# A nanobody against a secretion system sorting domain

The binder covers a face of β-strands, and the loops at its edges, on a secretion system C-terminal sorting domain-containing protein from Ignavibacteriota. This surface mixes hydrophobic side chains with charged and small polar ones.

Target sequence: MEQNYPNPFNPTTKIRFSVPSQLRGSSLSSNVTLKVFDIYGNEIATLVDGELNSGEHSVVFDATGLPIGEYFYRLSSPTFSQTKSMGIIK

Starting nanobody (VHH): QVQLQESGGGLVQPGGSLRLSCAASGRFYHSVRFSWFRQAPGKEREFVATAGNSRRPSFYADSVQGRFTVSRDNAKNTVYLQMNSLKPEDTAVYYCAIAEVDEDDEIRPYWGQGTQVTVSS

The target's strands present Phe37, Glu70, Phe72, Arg74 and the stretch from Ser81 to Ile88, bordered by loops carrying Asn7, Pro8, Ile39, Tyr40, Ile68 and Ile89. Numbering is sequential along each chain and follows no antibody scheme. Every structure and outcome here is computed rather than measured.

## 1. A99Y

The binder's Ala99, in CDR3, rests against target Ile39 and Phe72. Carrying A99Y, the binder is predicted to bind far worse than the starting design, which stays. No reliable complex emerges, probably because a tyrosine ring cannot fit this pocket.

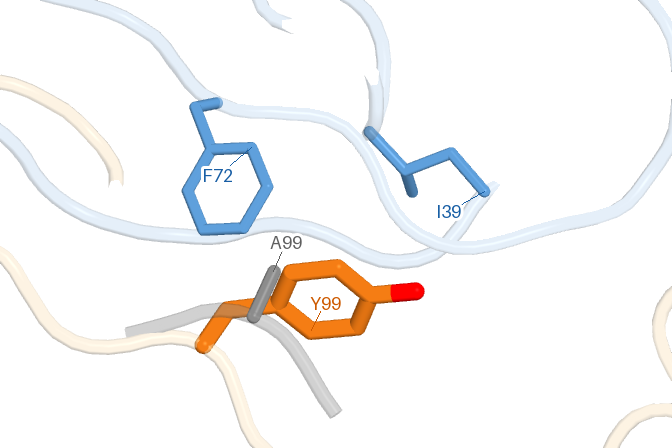
A99Y beside target Ile39 and Phe72, with the old side chain gray, the new one orange and target residues blue. These views use one predicted model apiece and draw its polar contacts as dashes; some don't hold up in repeat predictions, and the text doesn't count them.

## 2. A99T/V101I/D105N

Alongside Ala99, CDR3 offers Val101, touching target Phe72 and Thr83, and Asp105, which salt-bridges to target Arg74 and hydrogen-bonds along Ser81 to Thr83. This variant is a keeper, predicted to bind better, and becomes the best design so far.

Thr99 keeps target Phe72 but loses Ile39, while the longer Ile101 also reaches target Lys84. Asn105 gives up the salt bridge but retains hydrogen bonds involving backbone atoms, suggesting that its charge is dispensable. No swap can be credited individually.

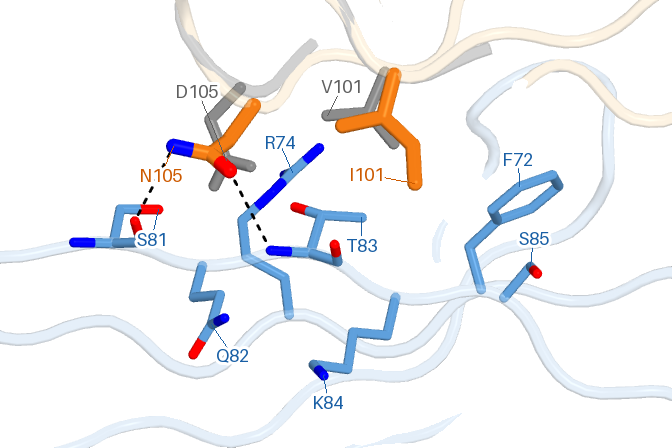
D105N and V101I with target Phe72, Arg74 and Ser81 through Ser85.

## 3. R56F/F59V/I101Q

In CDR2, Arg56 lies against target Asn7 and Pro8 and salt-bridges to Glu70, while Phe59 covers target Pro8, Ile68, Gly69, Gly87 and Ile89. Ile101 sits on target Phe72, Thr83 and Lys84. The swaps seem to diminish predicted affinity sharply and are discarded. The model finds no convincing arrangement, and the lost charge, smaller side chain and added polarity could each contribute.

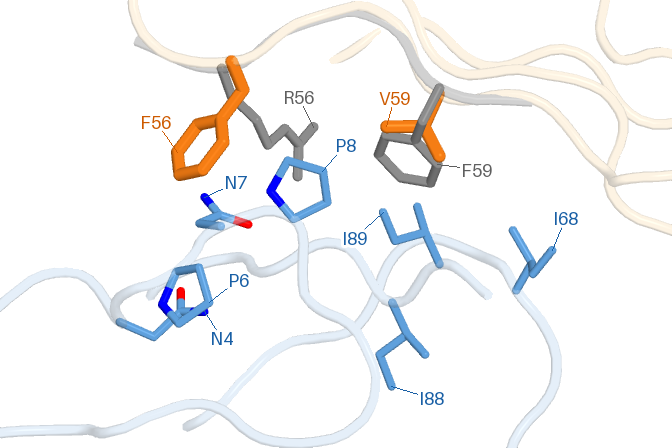
R56F and F59V, laid onto the earlier design's pose, near target Asn7, Pro8, Ile68 and Ile89.

## 4. H30S

His30, in CDR1, makes no lasting contact with the target. With H30S, the predicted interaction is undermined, so histidine stays. Ser30 makes none either, but binder Arg33 loses its contacts with target Glu70 and Ser85, and Arg56 leaves target Asn7. Histidine may help shape the loop.

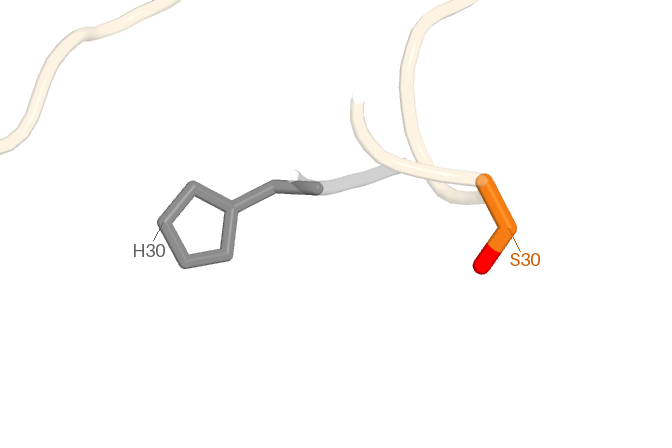
H30S, with the old binder laid onto the new pose and no target residue close enough to draw.

## 5. F59Q

This swap changes only the binder's Phe59, spread between target Pro8 and Ile89. Carrying F59Q, the binder is severely impaired in predicted binding, and the swap is rejected. The complex cannot be placed reliably. A flat ring can lie close against target Gly69 and Gly87, and flexible, polar glutamine is probably a poor substitute.

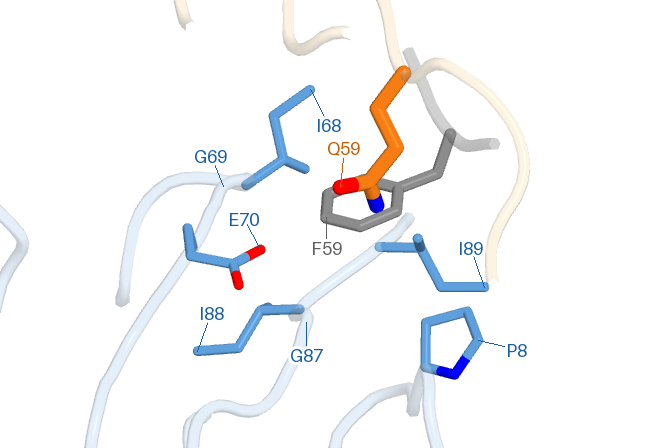
F59Q among target Pro8, Ile68, Gly69, Gly87 and Ile89.

## 6. S35T/P57H/F59I

Ser35, in CDR1, has no regular target partner, Pro57 in CDR2 touches target Pro8, and Phe59 covers the adjoining patch. This variant is one to drop, predicted to bind worse.

Thr35 grazes target Glu70 and His57 retains Pro8. Ile59 keeps only target Gly87 and Ile89, and binder Arg56 slips off Asn7 and Pro8. Hydrophobicity without the ring's breadth may be insufficient at 59, though the other swaps cloud that reading.

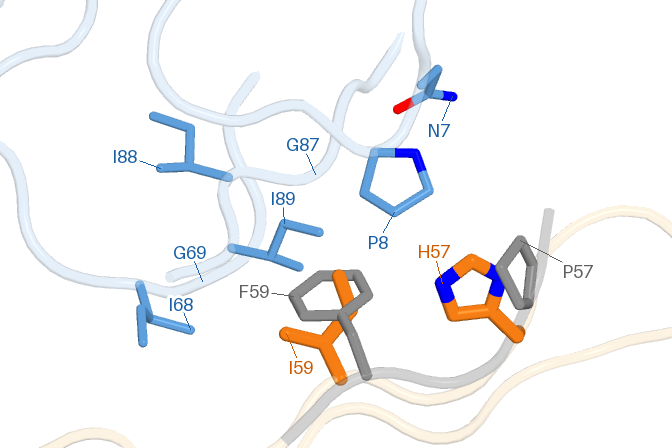
F59I and P57H near target Pro8, Ile68, Gly69, Gly87 and Ile89.

## 7. R56K

Lysine keeps the charge with which binder Arg56 pairs with target Glu70. R56K seems to diminish predicted affinity greatly, so arginine remains. No dependable complex is modelled. Charge alone appears insufficient, and arginine's reach and flat guanidinium group may matter beside target Asn7 and Pro8.

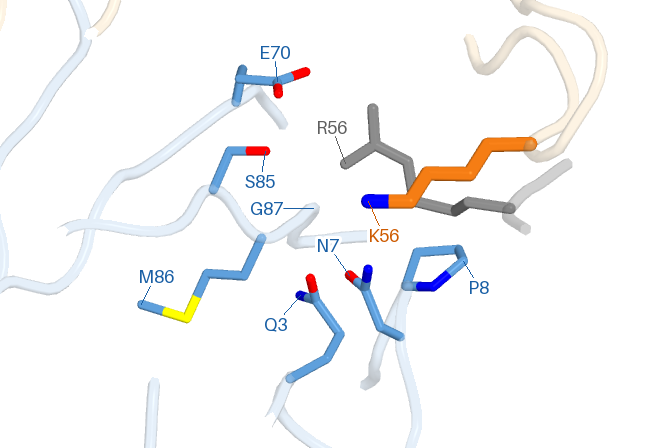
R56K with target Asn7, Pro8, Glu70 and Ser85.

## 8. R33G/S35R/R56G

CDR1's Arg33 touches target Glu70 and hydrogen-bonds to Ser85, Ser35 has no steady partner, and Arg56 salt-bridges to that same glutamate. Together the swaps badly undermine the predicted interaction and are set aside. With no credible pose to inspect, I can only suspect that the new arginine fails to replace those removed.

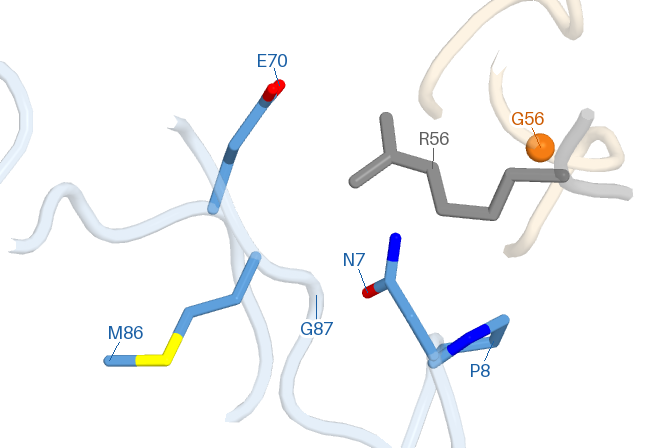
R56G near target Asn7, Pro8 and Glu70.

## 9. R56G/T99Y/E106M

Binder Arg56 and CDR3's Glu106 form salt bridges with target Glu70 and Arg74 respectively, and Thr99 touches target Phe72. Carrying these swaps, the binder is predicted to be greatly impaired, and none is kept. Its placement is uncertain. Tyrosine at 99 already fared badly alone, so this says little about Glu106.

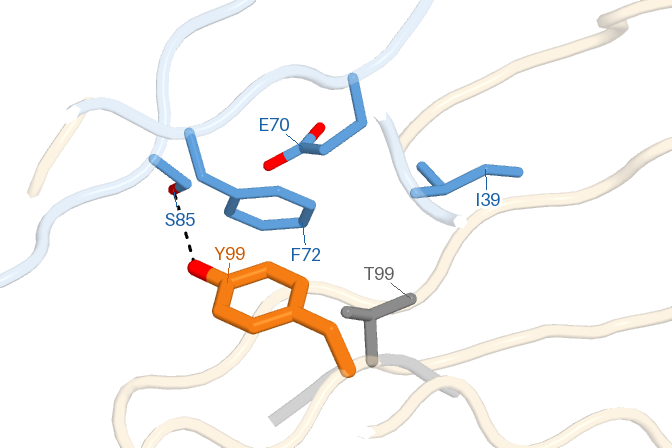
T99Y among target Ile39, Glu70, Phe72 and Ser85.

## 10. T99S/I101V/I107V

Each swap trims a CDR3 side chain touching target Phe72, with Ile107 also meeting target Phe37 and Ile39. The variant is predicted to bind worse and is dropped.

Ser99 gains a hydrogen bond to the backbone of target Ile39, but Val101 loses target Lys84, and Val107 trades target Phe37 and Ile39 for Gly41. The smaller residues probably fill this hydrophobic area less well.

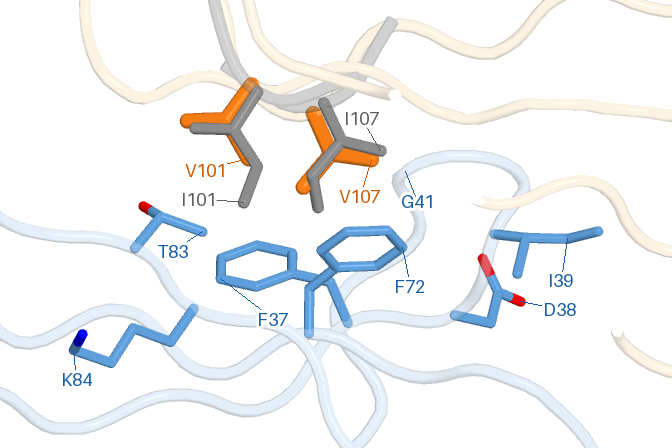
I107V and I101V near target Phe37, Ile39, Gly41, Phe72 and Lys84.

## 11. R56S

Binder Arg56, spanning target Asn7, Pro8 and Glu70, becomes a small polar residue. R56S seems to diminish predicted affinity and is not retained. Ser56 only brushes target Asn7, and the lost salt bridge and Pro8 contact plausibly cost binding. The contacts do not explain why serine does less harm than lysine.

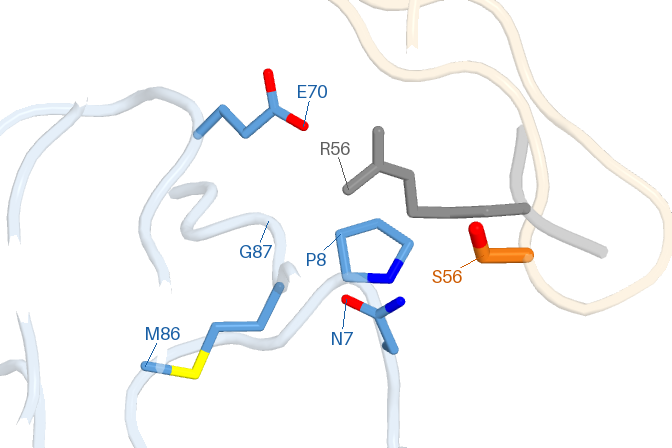
R56S with target Asn7, Pro8 and Glu70.

## 12. R56T/F59L/I107F

These swaps alter binder Arg56 and Phe59, which share target Pro8, and Ile107, against target Phe37, Ile39 and Phe72. The predicted interaction is heavily undermined, leaving the best design so far unchanged. No trustworthy complex results. The CDR2 changes could suffice to explain this, so phenylalanine at 107 cannot be judged.

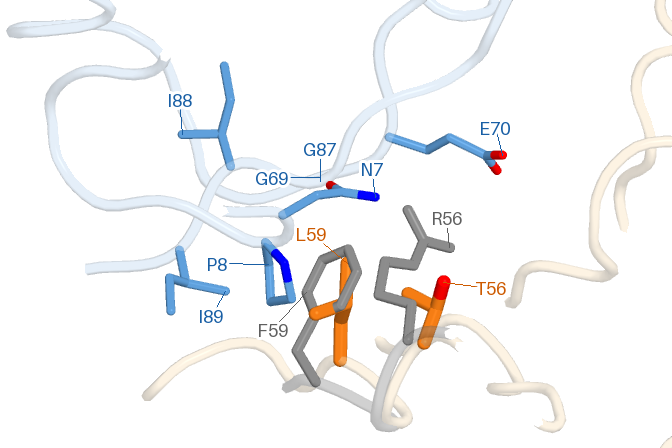
F59L and R56T near target Asn7, Pro8, Glu70, Gly87 and Ile89.

## 13. R33I

Binder Arg33 touches target Glu70 and hydrogen-bonds to Ser85. Carrying R33I, the binder improves in predicted binding and becomes the best design so far.

Ile33 still lies against target Glu70 and now meets Phe72, while binder Thr99 regains target Ile39. A compact hydrophobic side chain seems to suit the aromatic neighbor, and Arg56 remains to pair with the glutamate.

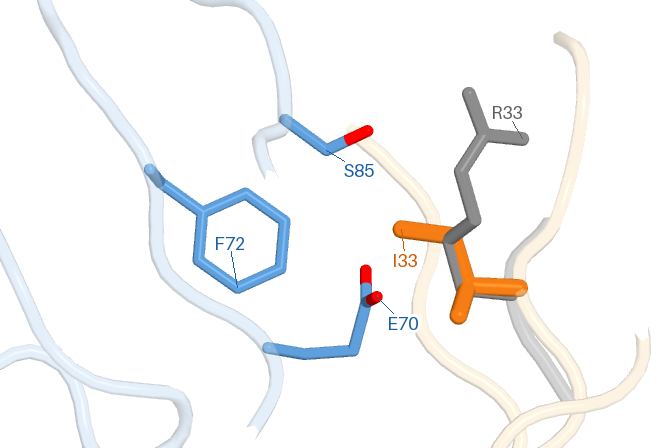
R33I with target Glu70, Phe72 and Ser85.

## 14. F34M/R55G

Neither Phe34 in CDR1 nor Arg55 in CDR2 keeps steady contact with the target. This variant is a keeper, predicted to bind better, and both swaps are carried forward.

Met34 stays clear of the target, Gly55 just skims target Asn7, and Thr99 loses target Ile39 again. These contacts do not explain the gain, which might come from how the loops settle.

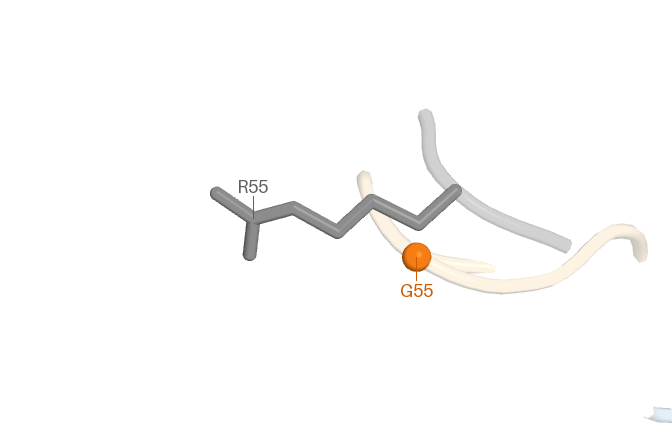
R55G, with no target residue close enough to draw.

## 15. I33R/N105G

Binder Ile33 now touches target Glu70, Phe72 and Ser85, while Asn105 hydrogen-bonds with target Arg74, Ser81 and Thr83. The pair seems to diminish predicted affinity drastically and is discarded. No convincing pose remains. Earlier designs tolerated Arg33, so I suspect that glycine loosens CDR3, although it is not tested alone.

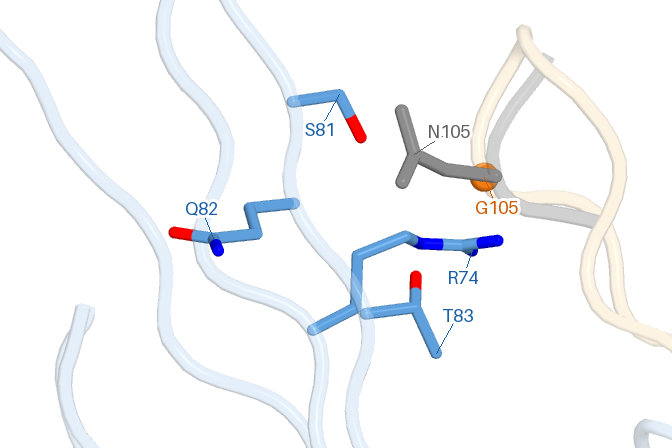
N105G beside target Arg74, Ser81, Gln82 and Thr83.

## 16. R56N

Binder Arg56 still contacts target Asn7 and Pro8 and pairs with Glu70. With R56N, the predicted interaction is strongly undermined, and arginine stays. Asn56 hydrogen-bonds to target Asn7 but misses Pro8 and Glu70, and the binder's framework Trp111 loses target Ile39. The short, neutral amide apparently cannot span the site.

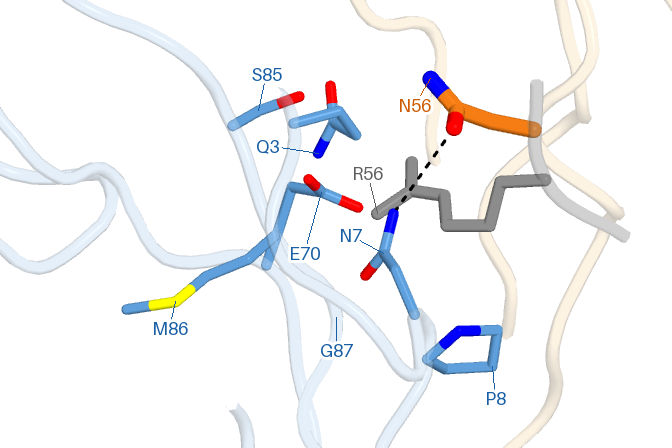
R56N with target Asn7, Pro8, Glu70 and Ser85.

## What this target wants

The best design overall comes from variant 14 and carries R33I/F34M/R55G/A99T/V101I/D105N. It is predicted to bind far better than the start, with a confidently modelled interface.

Final sequence: QVQLQESGGGLVQPGGSLRLSCAASGRFYHSVIMSWFRQAPGKEREFVATAGNSGRPSFYADSVQGRFTVSRDNAKNTVYLQMNSLKPEDTAVYYCAITEIDEDNEIRPYWGQGTQVTVSS

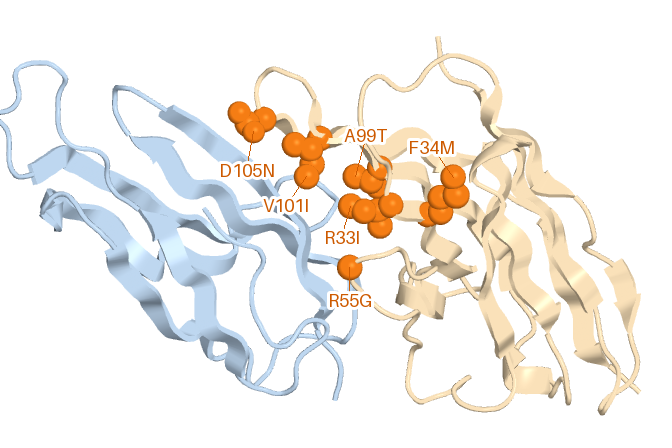
The final complex, with the target pale blue, the binder pale orange and side chains differing from the start as orange spheres.

In CDR2, the predictions favor arginine at 56, reaching from target Asn7 and Pro8 to Glu70, and phenylalanine at 59, covering the patch around target Gly69 and Gly87. Every variant replacing either fares worse, even with lysine at 56.

Around target Phe72, they favor medium-sized branched side chains: isoleucine at binder positions 33, 101 and 107, and threonine at 99. Avoid tyrosine at 99, and avoid trimming 99, 101 and 107 together.

Near target Arg74 and Ser81 to Thr83, the favored design hydrogen-bonds through Asn105 and forms a salt bridge through Glu106, though neither is tested alone. The binder's framework Phe37 and Trp111 cover target Ile39, and its Phe47 covers target Ile68, all unvaried. Away from direct contact, the predictions favor keeping binder His30 and taking Met34 with Gly55.